The binder in this study covers a patch of a bacterial UPF0102 protein, DCZ38_02115, where beta strands and their connecting loops lie beside the end of a helix. The patch mixes hydrophobic side chains with polar and charged ones. Every structure and binding outcome below is a computer prediction, based on how a model judges the interface, and none is measured.

The target sequence is: MLSSKQKIGKEIENLACAYLQQRGLRLIVANYPCKVGEVDLIMSDDQTLVFIEVRYRKNFNYGDGAATVDKNKQRRIIKAATYYLQECNLYDKVLCRFDIVAVSGVSKYELDWIKDAFWVKW

The starting binder, a nanobody, is: EVQLVESGGGLVQAGGSLRLSCVASGIISSPNSMAWYRQPPGNERDWVATIAAQFTVYADSVKGRFTVSRDNAKNTLYLQMNSLEPEDTATYYCWDFSNRIWGQGTLVTVSS

Backbone model:
Amino acid sequence: MLSSKQKIGKEIENLACAYLQQRGLRLIVANYPCKVGEVDLIMSDDQTLVFIEVRYRKNFNYGDGAATVDKNKQRRIIKAATYYLQECNLYDKVLCRFDIVAVSGVSKYELDWIKDAFWVKW
Amino acid sequence: EVQLVESGGGLVQAGGSLRLSCVASGIISSPNSMAWYRQPPGNERDWVATIAAQFTVYADSVKGRFTVSRDNAKNTLYLQMNSLEPEDTATYYCWDFSNRIWGQGTLVTVSS
């Protein structure tokens, strides 16, 4: 059974996924399980494989998105994405990018989709 | 619980074609990254093809001859194999990257 915090986190991820699907992205996997890190959503945008970090803030005090994902978190996401690409035999065979979906609010959520929020020197 | 069952293997002459199927049963929550692998007699399991959403990629040895596809309504992964060669003889397995499960395999024998 999920805790209340885990239920809210799952709700926000589902909202982000639906938001992106309405904008043409197709879901590949949610919450990719990886011992070196994790990726919230893996989706496709036409010919590009998109690794997505979903961020939630109850209050909108600062600019969200790339500015709030620290380098340690970015590194963990990149490691998990690399593992996924190697496991699936997609490494060096598909275009990739890293996006952030920042979700804010309490009763009415606002979503900010930051494409190419950070990148890897391949 | 998800289970994978391959079918469509058999004996075929060189130059012939076969279509393999991999039916996923159980609870399928979303489209997954899936792959075909093959294990030639006495050898290790080799990657053949991967499908993720609309992405398809192939091992060099089968590129242009094999096509991976799927029918999400039937929860079925396909491998169309054309211009078969004796070196394609193997047990073919499907793999689900999300659930990390293999099917039981289906034997393909290509005679000269």

Residues are numbered sequentially along each chain, without an antibody numbering scheme. Each design is made from the best one so far, the incumbent, and compared with it. The starting nanobody is the first incumbent, and the model cannot place it on the target with confidence.

The first design changes the binder's Asn32 to Leu in CDR1, where the asparagine has no reliable contacts. Computed binding stays about level. The pose remains uncertain, so swapping this polar side chain for a hydrophobic one apparently supplies no anchor, and the incumbent stays.

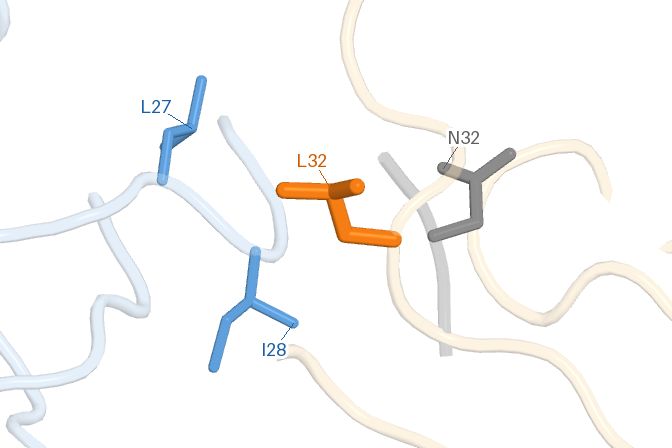
Asn32 to Leu near the target's Leu27 and Ile28, with the old side chain in gray, the new one in orange and target residues in blue. Only one of the repeated predictions is pictured each time, with dashes for its possible hydrogen bonds; the text counts only contacts that most of the models share.

In CDR2, the next design takes Ala53 to Val, again at a position with no established partner. Predicted affinity falls. Valine adds branched bulk close to the backbone, but without a settled pose there are no contacts to explain the result.

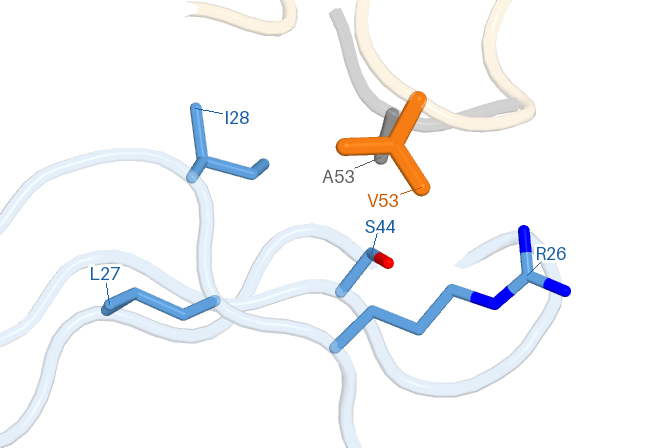
Ala53 to Val, with the target's Arg26, Leu27, Ile28 and Ser44.

Substitutions in all three loops follow: Pro31 to Ser, Tyr58 to Asn and Arg100 to Asn. None of the original residues has a dependable contact. The combination is computed to be unfavorable. The binder still finds no clear position, and the loss cannot be assigned to any one change.

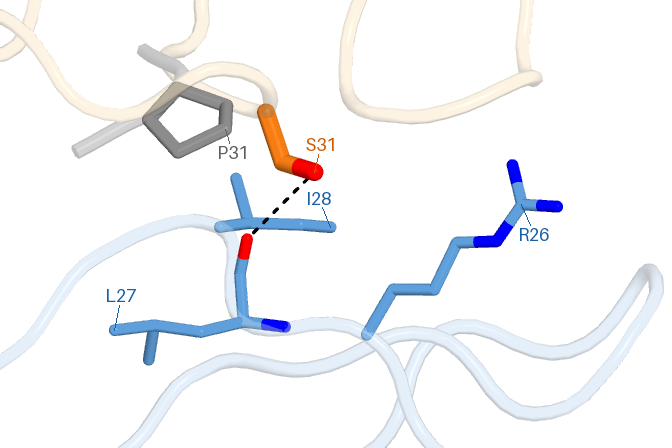
Pro31 to Ser, with the target's Arg26, Leu27 and Ile28.

Another design changes Ala53 to Trp, putting a large aromatic ring where a methyl group has no known partner. By the model, this nanobody is less likely to bind. Its placement is uncertain too. Since valine also loses ground, position 53 may prefer a small residue, though no contacts confirm this.

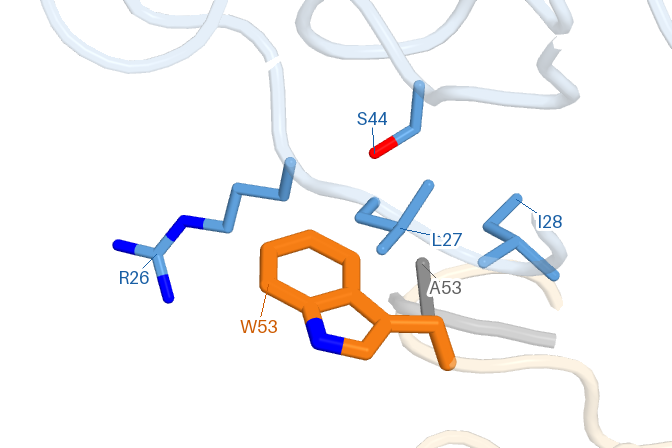
Ala53 to Trp, with the target's Arg26, Leu27, Ile28 and Ser44.

Next door, Gln54 to Arg replaces a neutral amide, so far without defined contacts, with a positive charge. Computed binding goes down. No convincing pose emerges to show why, and the starting sequence remains the incumbent.

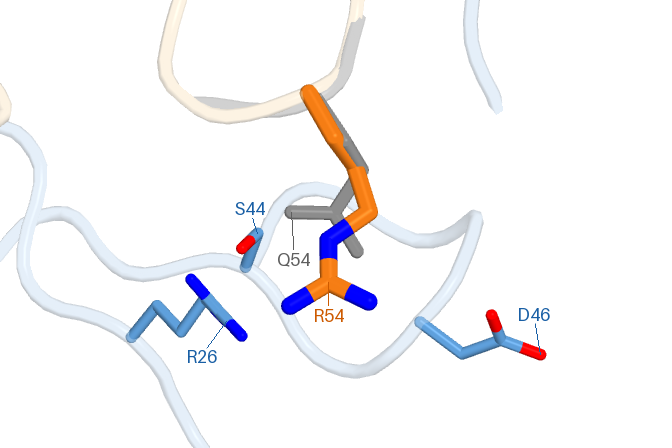
Gln54 to Arg, with the target's Arg26, Ser44 and Asp46.

In CDR3, Ser98 to Phe exchanges a small polar residue, also lacking a defined partner, for an aromatic one. Predicted affinity rises sharply, and the nanobody now takes a confident pose. Phe98 rests against the target's Val29 and Pro33. Burying these nonpolar side chains under a ring probably provides an anchor that serine cannot. This design becomes the incumbent.

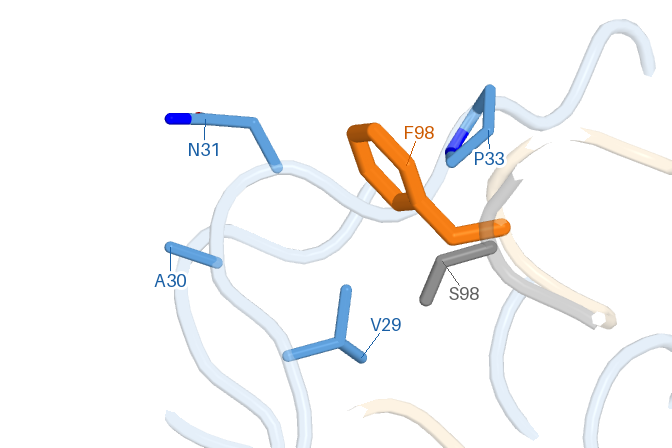
Ser98 to Phe, with the target's Val29, Ala30, Asn31 and Pro33.

The next design combines Asn32 to Leu, Val57 to Ile and Arg100 to Thr. In the incumbent, Asn32 only grazes the target's Ile28 and Val29, while Val57 lies against Leu90 and Lys93. Arg100 forms a salt bridge with the target's Glu87 and hydrogen bonds with Tyr32 and the backbone of Pro33. Computed binding drops steeply, and the pose is lost. Threonine has neither the charge nor the reach of arginine, which makes position 100 a plausible cause, but the other substitutions may contribute.

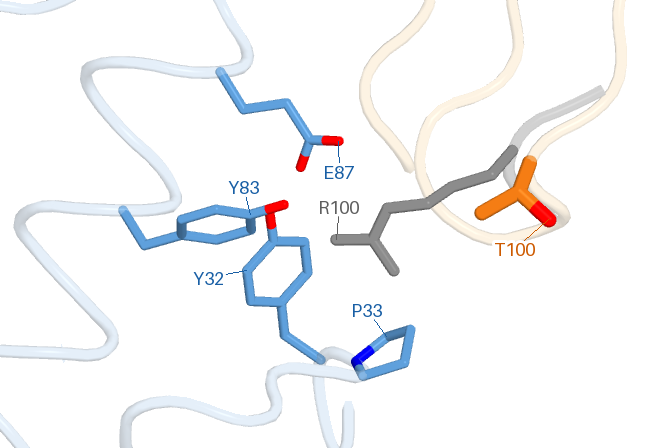
Arg100 to Thr, laid onto the earlier design's pose, with the target's Tyr32, Pro33, Tyr83 and Glu87.

Thr50 to Tyr alters a CDR2 residue that sits against the target's Cys88, at the end of the helix, and hydrogen bonds to its backbone. The substitution is computed to be strongly unfavorable. The model can no longer place the binder reliably. Tyrosine keeps a hydroxyl but carries it much farther out, so it probably misses the backbone and crowds a space suited to threonine.

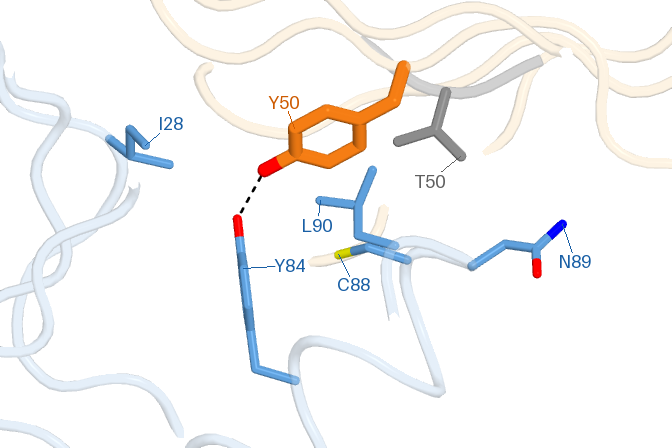
Thr50 to Tyr, with the target's Ile28, Tyr84, Cys88, Asn89 and Leu90.

Phe98 to Asp puts a carboxylate in place of the ring that covers the target's Val29 and Pro33. This design is far less likely to bind, by the model, and has no settled pose. Aspartate is costly to strip of water and gains little from nonpolar neighbors. Together with the original serine, it suggests that this site needs a hydrophobic partner.

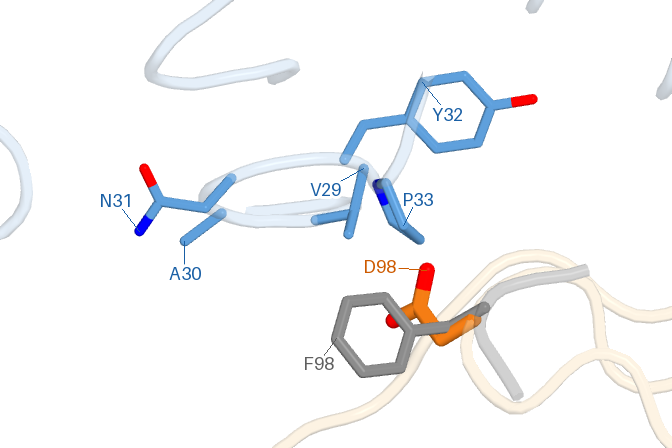
Phe98 to Asp, laid onto the earlier design's pose, with the target's Val29, Ala30, Asn31, Tyr32 and Pro33.

Ser30 to Arg, Thr50 to Met and Phe98 to Ile then come together. Ser30 only brushes the target's Leu27, whereas Thr50 holds Cys88 and Phe98 covers Val29 and Pro33. Predicted affinity falls a long way, and again the pose dissolves. Methionine cannot reproduce the threonine's hydrogen bond, and isoleucine, though hydrophobic, differs in shape from phenylalanine. Either could be responsible, as could the added charge.

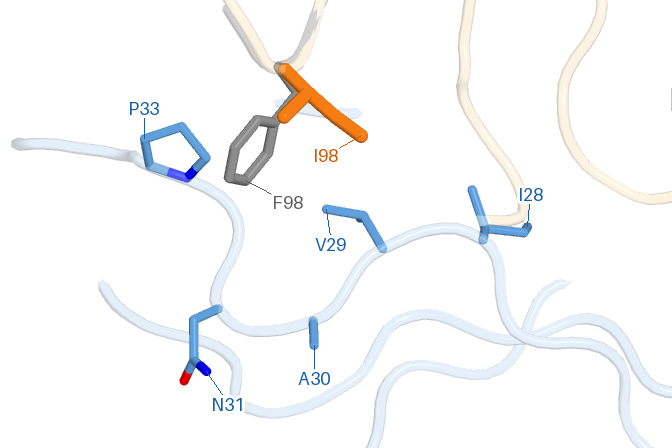
Phe98 to Ile, laid onto the earlier design's pose, with the target's Ile28, Val29, Ala30, Asn31 and Pro33.

Phe55 to Ile changes a CDR2 residue whose ring spreads over the target's Ser44, Gln47, Thr48, Leu49 and Val94. Computed binding goes up. Ile55 keeps Ser44, Gln47 and Leu49 but lets go of the rest. Elsewhere, the binder's framework Tyr37 gains a hydrogen bond to the target's Asn89, its Trp47 meets Lys93, and its Thr50 reaches Leu90. The smaller side chain may let the nanobody settle closer to the loop after the helix. This is the new incumbent, carrying Ile55 and Phe98.

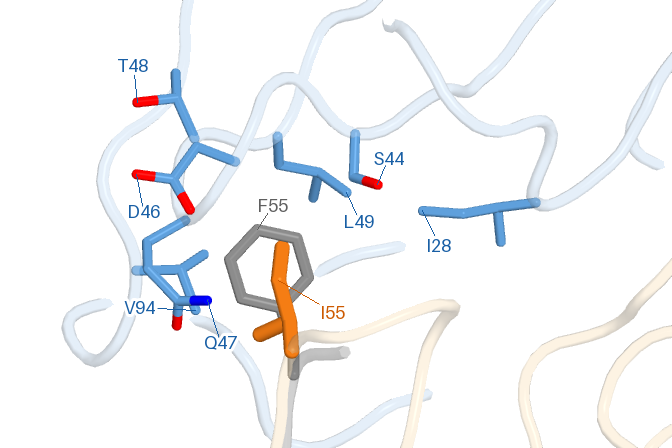
Phe55 to Ile, with the target's Ile28, Ser44, Asp46, Gln47, Thr48, Leu49 and Val94.

Gln54 to Arg is now tried in a binder with a defined pose. Here the glutamine lies against the target's Arg26 and Asp46 and hydrogen bonds to Ser44 and the Asp46 backbone. The change is computed to be unfavorable. Arg54 loses those bonds and lies against Arg26, bringing like charges together. Although an aspartate is nearby, no salt bridge forms, and the site appears better served by a neutral amide.

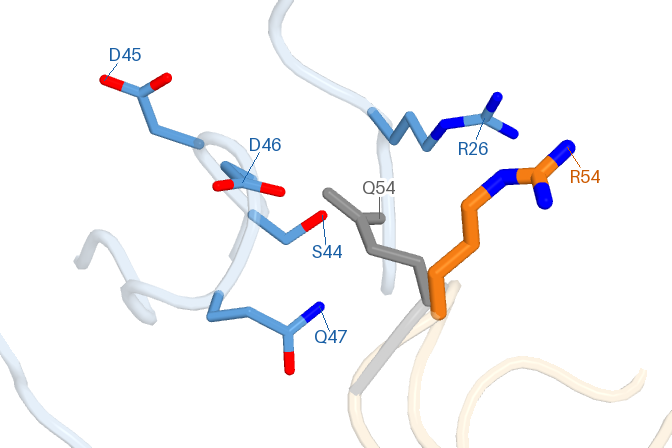
Gln54 to Arg, with the target's Arg26, Ser44, Asp45, Asp46 and Gln47.

In CDR1, Ser33 to Val replaces a residue that touches the target's Tyr84 and hydrogen bonds to it. Predicted affinity falls markedly. Val33 contacts Cys88 instead, and the binder's Ile55 picks up Val94. However, Thr50 stops packing against Cys88, Phe98 leaves Pro33, and Arg100 loses its bond to the Pro33 backbone. Valine lacks the hydroxyl, and its extra bulk seems to nudge neighboring loops out of place.

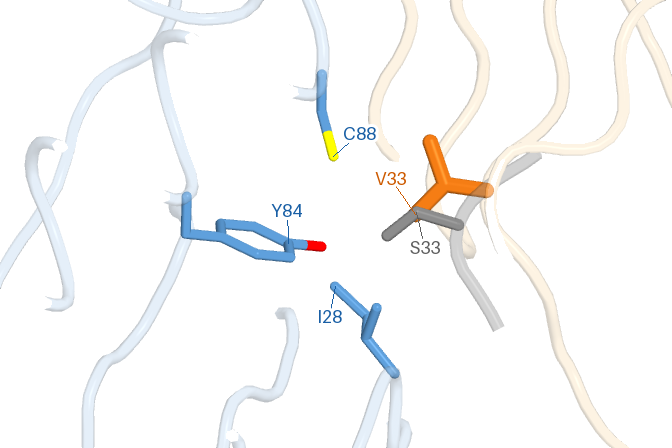
Ser33 to Val, with the target's Ile28, Tyr84 and Cys88.

Ser33 to Tyr offers the same Tyr84 site a hydroxyl on a much larger frame. By the model, binding becomes much less likely. Tyr33 touches the target's Ile28, Val29, Tyr84 and Cys88, yet the hydrogen bond is gone, and Thr50, Phe98 and Arg100 suffer the same losses as with valine. A residue can thus touch more of the target in a poorer design. Position 33 probably needs to be both small and able to hydrogen bond.

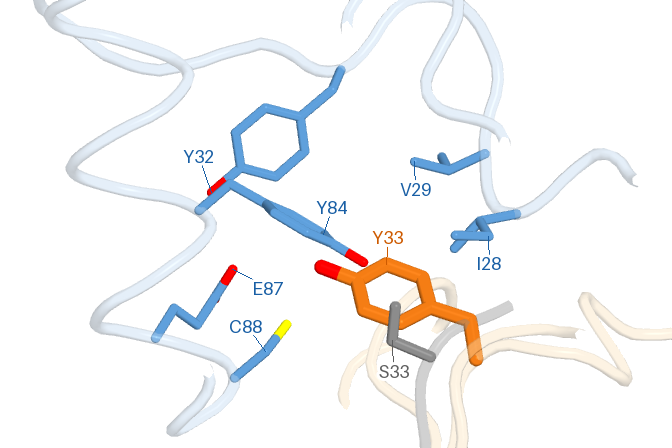
Ser33 to Tyr, with the target's Ile28, Val29, Tyr32, Tyr84, Glu87 and Cys88.

The next design joins Ala52 to Val in CDR2 with Phe97 to His and Phe98 to Leu in CDR3. Beforehand, Ala52 touches the target's Ile28, Phe97 lies on Glu87 and Cys88, and Phe98 covers Val29 and Pro33. Predicted affinity rises. Val52 now spans Ile28 and Leu90, while His97 keeps only Cys88 and Leu98 only Val29. Ser33 no longer packs against Tyr84, though their hydrogen bond survives, and Arg100 gives up its bond to the Pro33 backbone.

Better filling of the hydrophobic gap at position 52 may explain the gain, but no substitution is tested alone. The result does show that position 98 need not be aromatic and that the Pro33 contacts can be spared in this setting. All three substitutions pass into the new incumbent.

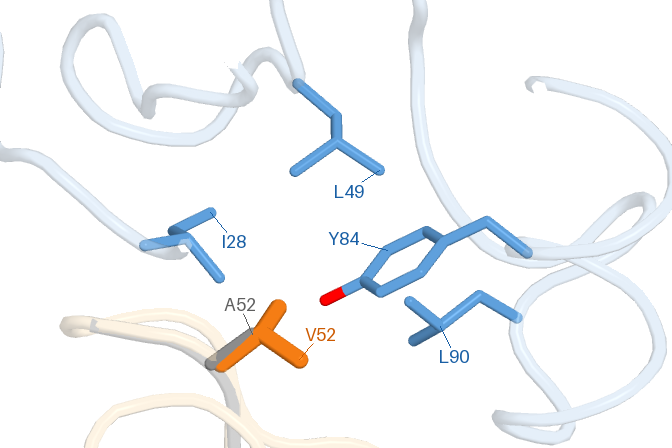
Ala52 to Val, with the target's Ile28, Leu49, Tyr84 and Leu90.

The binder's own Ile28, in CDR1, makes no lasting contact with the target, and the next design changes Ile28 to Asp. Computed binding is essentially unchanged. The aspartate also stays clear of the target, which probably explains why so large a chemical change matters so little. The incumbent is kept.

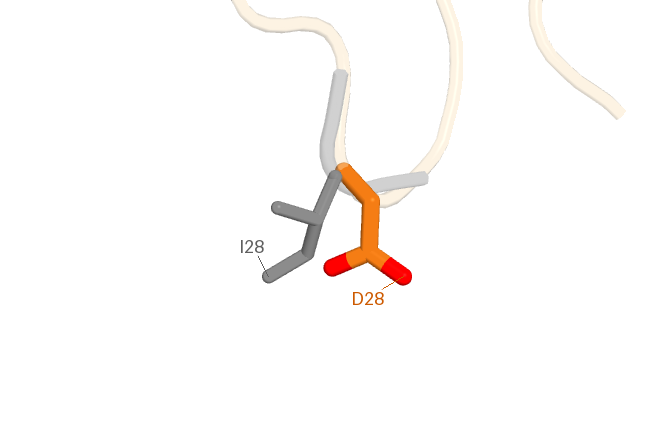
Ile28 to Asp on the binder, with no target residue close enough to draw.

Ser30 to Phe, Val52 to Tyr and Gln54 to Asn are made together. Ser30 has no persistent contact, Val52 sits between the target's Ile28 and Leu90, and Gln54 bonds to Ser44 and the Asp46 backbone. Computed binding goes down substantially. Phe30 finds no steady partner. Tyr52 keeps the valine's contacts, adds Leu49 and Val94, and hydrogen bonds to the Gln47 backbone. Asn54, however, loses the glutamine's hydrogen bonds and only skims Arg26, and the binder's Ala53 comes off the target's Ile28. The ring may displace CDR2, or asparagine may be too short, and this design cannot separate the two.

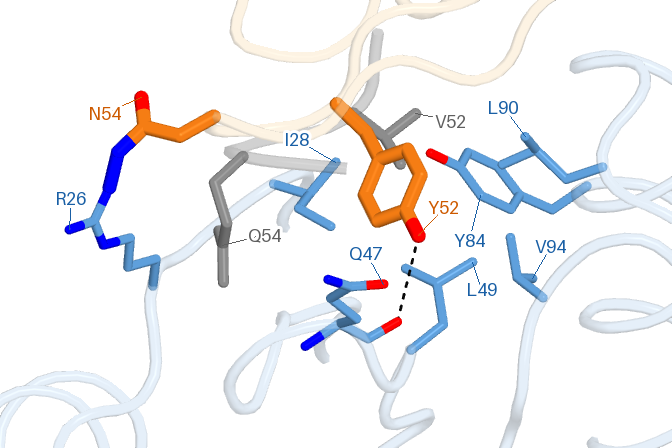
Val52 to Tyr and Gln54 to Asn, with the target's Arg26, Ile28, Gln47, Leu49, Tyr84, Leu90 and Val94.

The best design overall differs from the start by Ala52 to Val, Phe55 to Ile, Phe97 to His and Ser98 to Leu. It has a confident modelled interface and far higher predicted affinity than the starting nanobody.

Its sequence is: EVQLVESGGGLVQAGGSLRLSCVASGIISSPNSMAWYRQPPGNERDWVATIVAQITVYADSVKGRFTVSRDNAKNTLYLQMNSLEPEDTATYYCWDHLNRIWGQGTLVTVSS

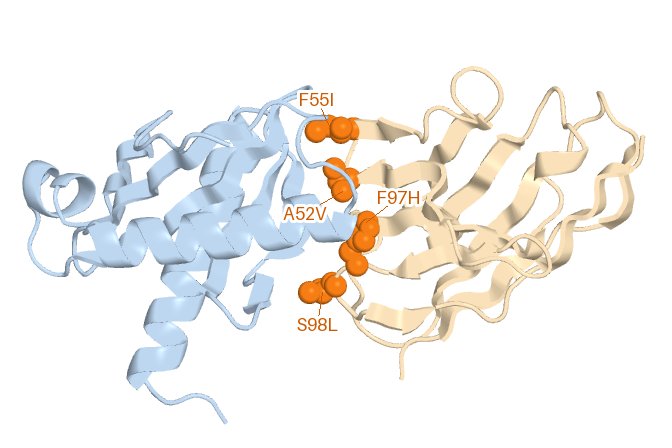
The final complex, with the target in pale blue, the binder in pale orange and side chains that differ from the start as orange spheres.

For this target, the predictions favor moderately sized hydrophobic side chains, held in register by well-placed hydrogen bonds. The binder's position 98 wants a nonpolar residue against the target's Val29, either phenylalanine or, alongside Val52 and His97, leucine. In CDR2, Val52, Ala53 and Val57 cover the target's Ile28, Leu90 and Lys93, and isoleucine is preferred to phenylalanine at position 55, beside Gln47. His97 rests on Cys88, while the framework's Tyr37 and Trp47 engage Asn89 and Lys93.

The predictions also favor keeping the binder's short Ser33 and Thr50, which bond to the target's Tyr84 and Cys88 backbone, and its neutral Gln54, which reaches Ser44 and the Asp46 backbone. They disfavor added bulk at positions 33 and 50 and, less certainly, at 53, as well as serine or aspartate at 98. Positive charge at 54 is also disfavored, probably because of the target's Arg26, which already has the binder's Arg70 nearby. Replacing Arg100 or placing a large ring at 52 calls for caution, although each is tested only in combination.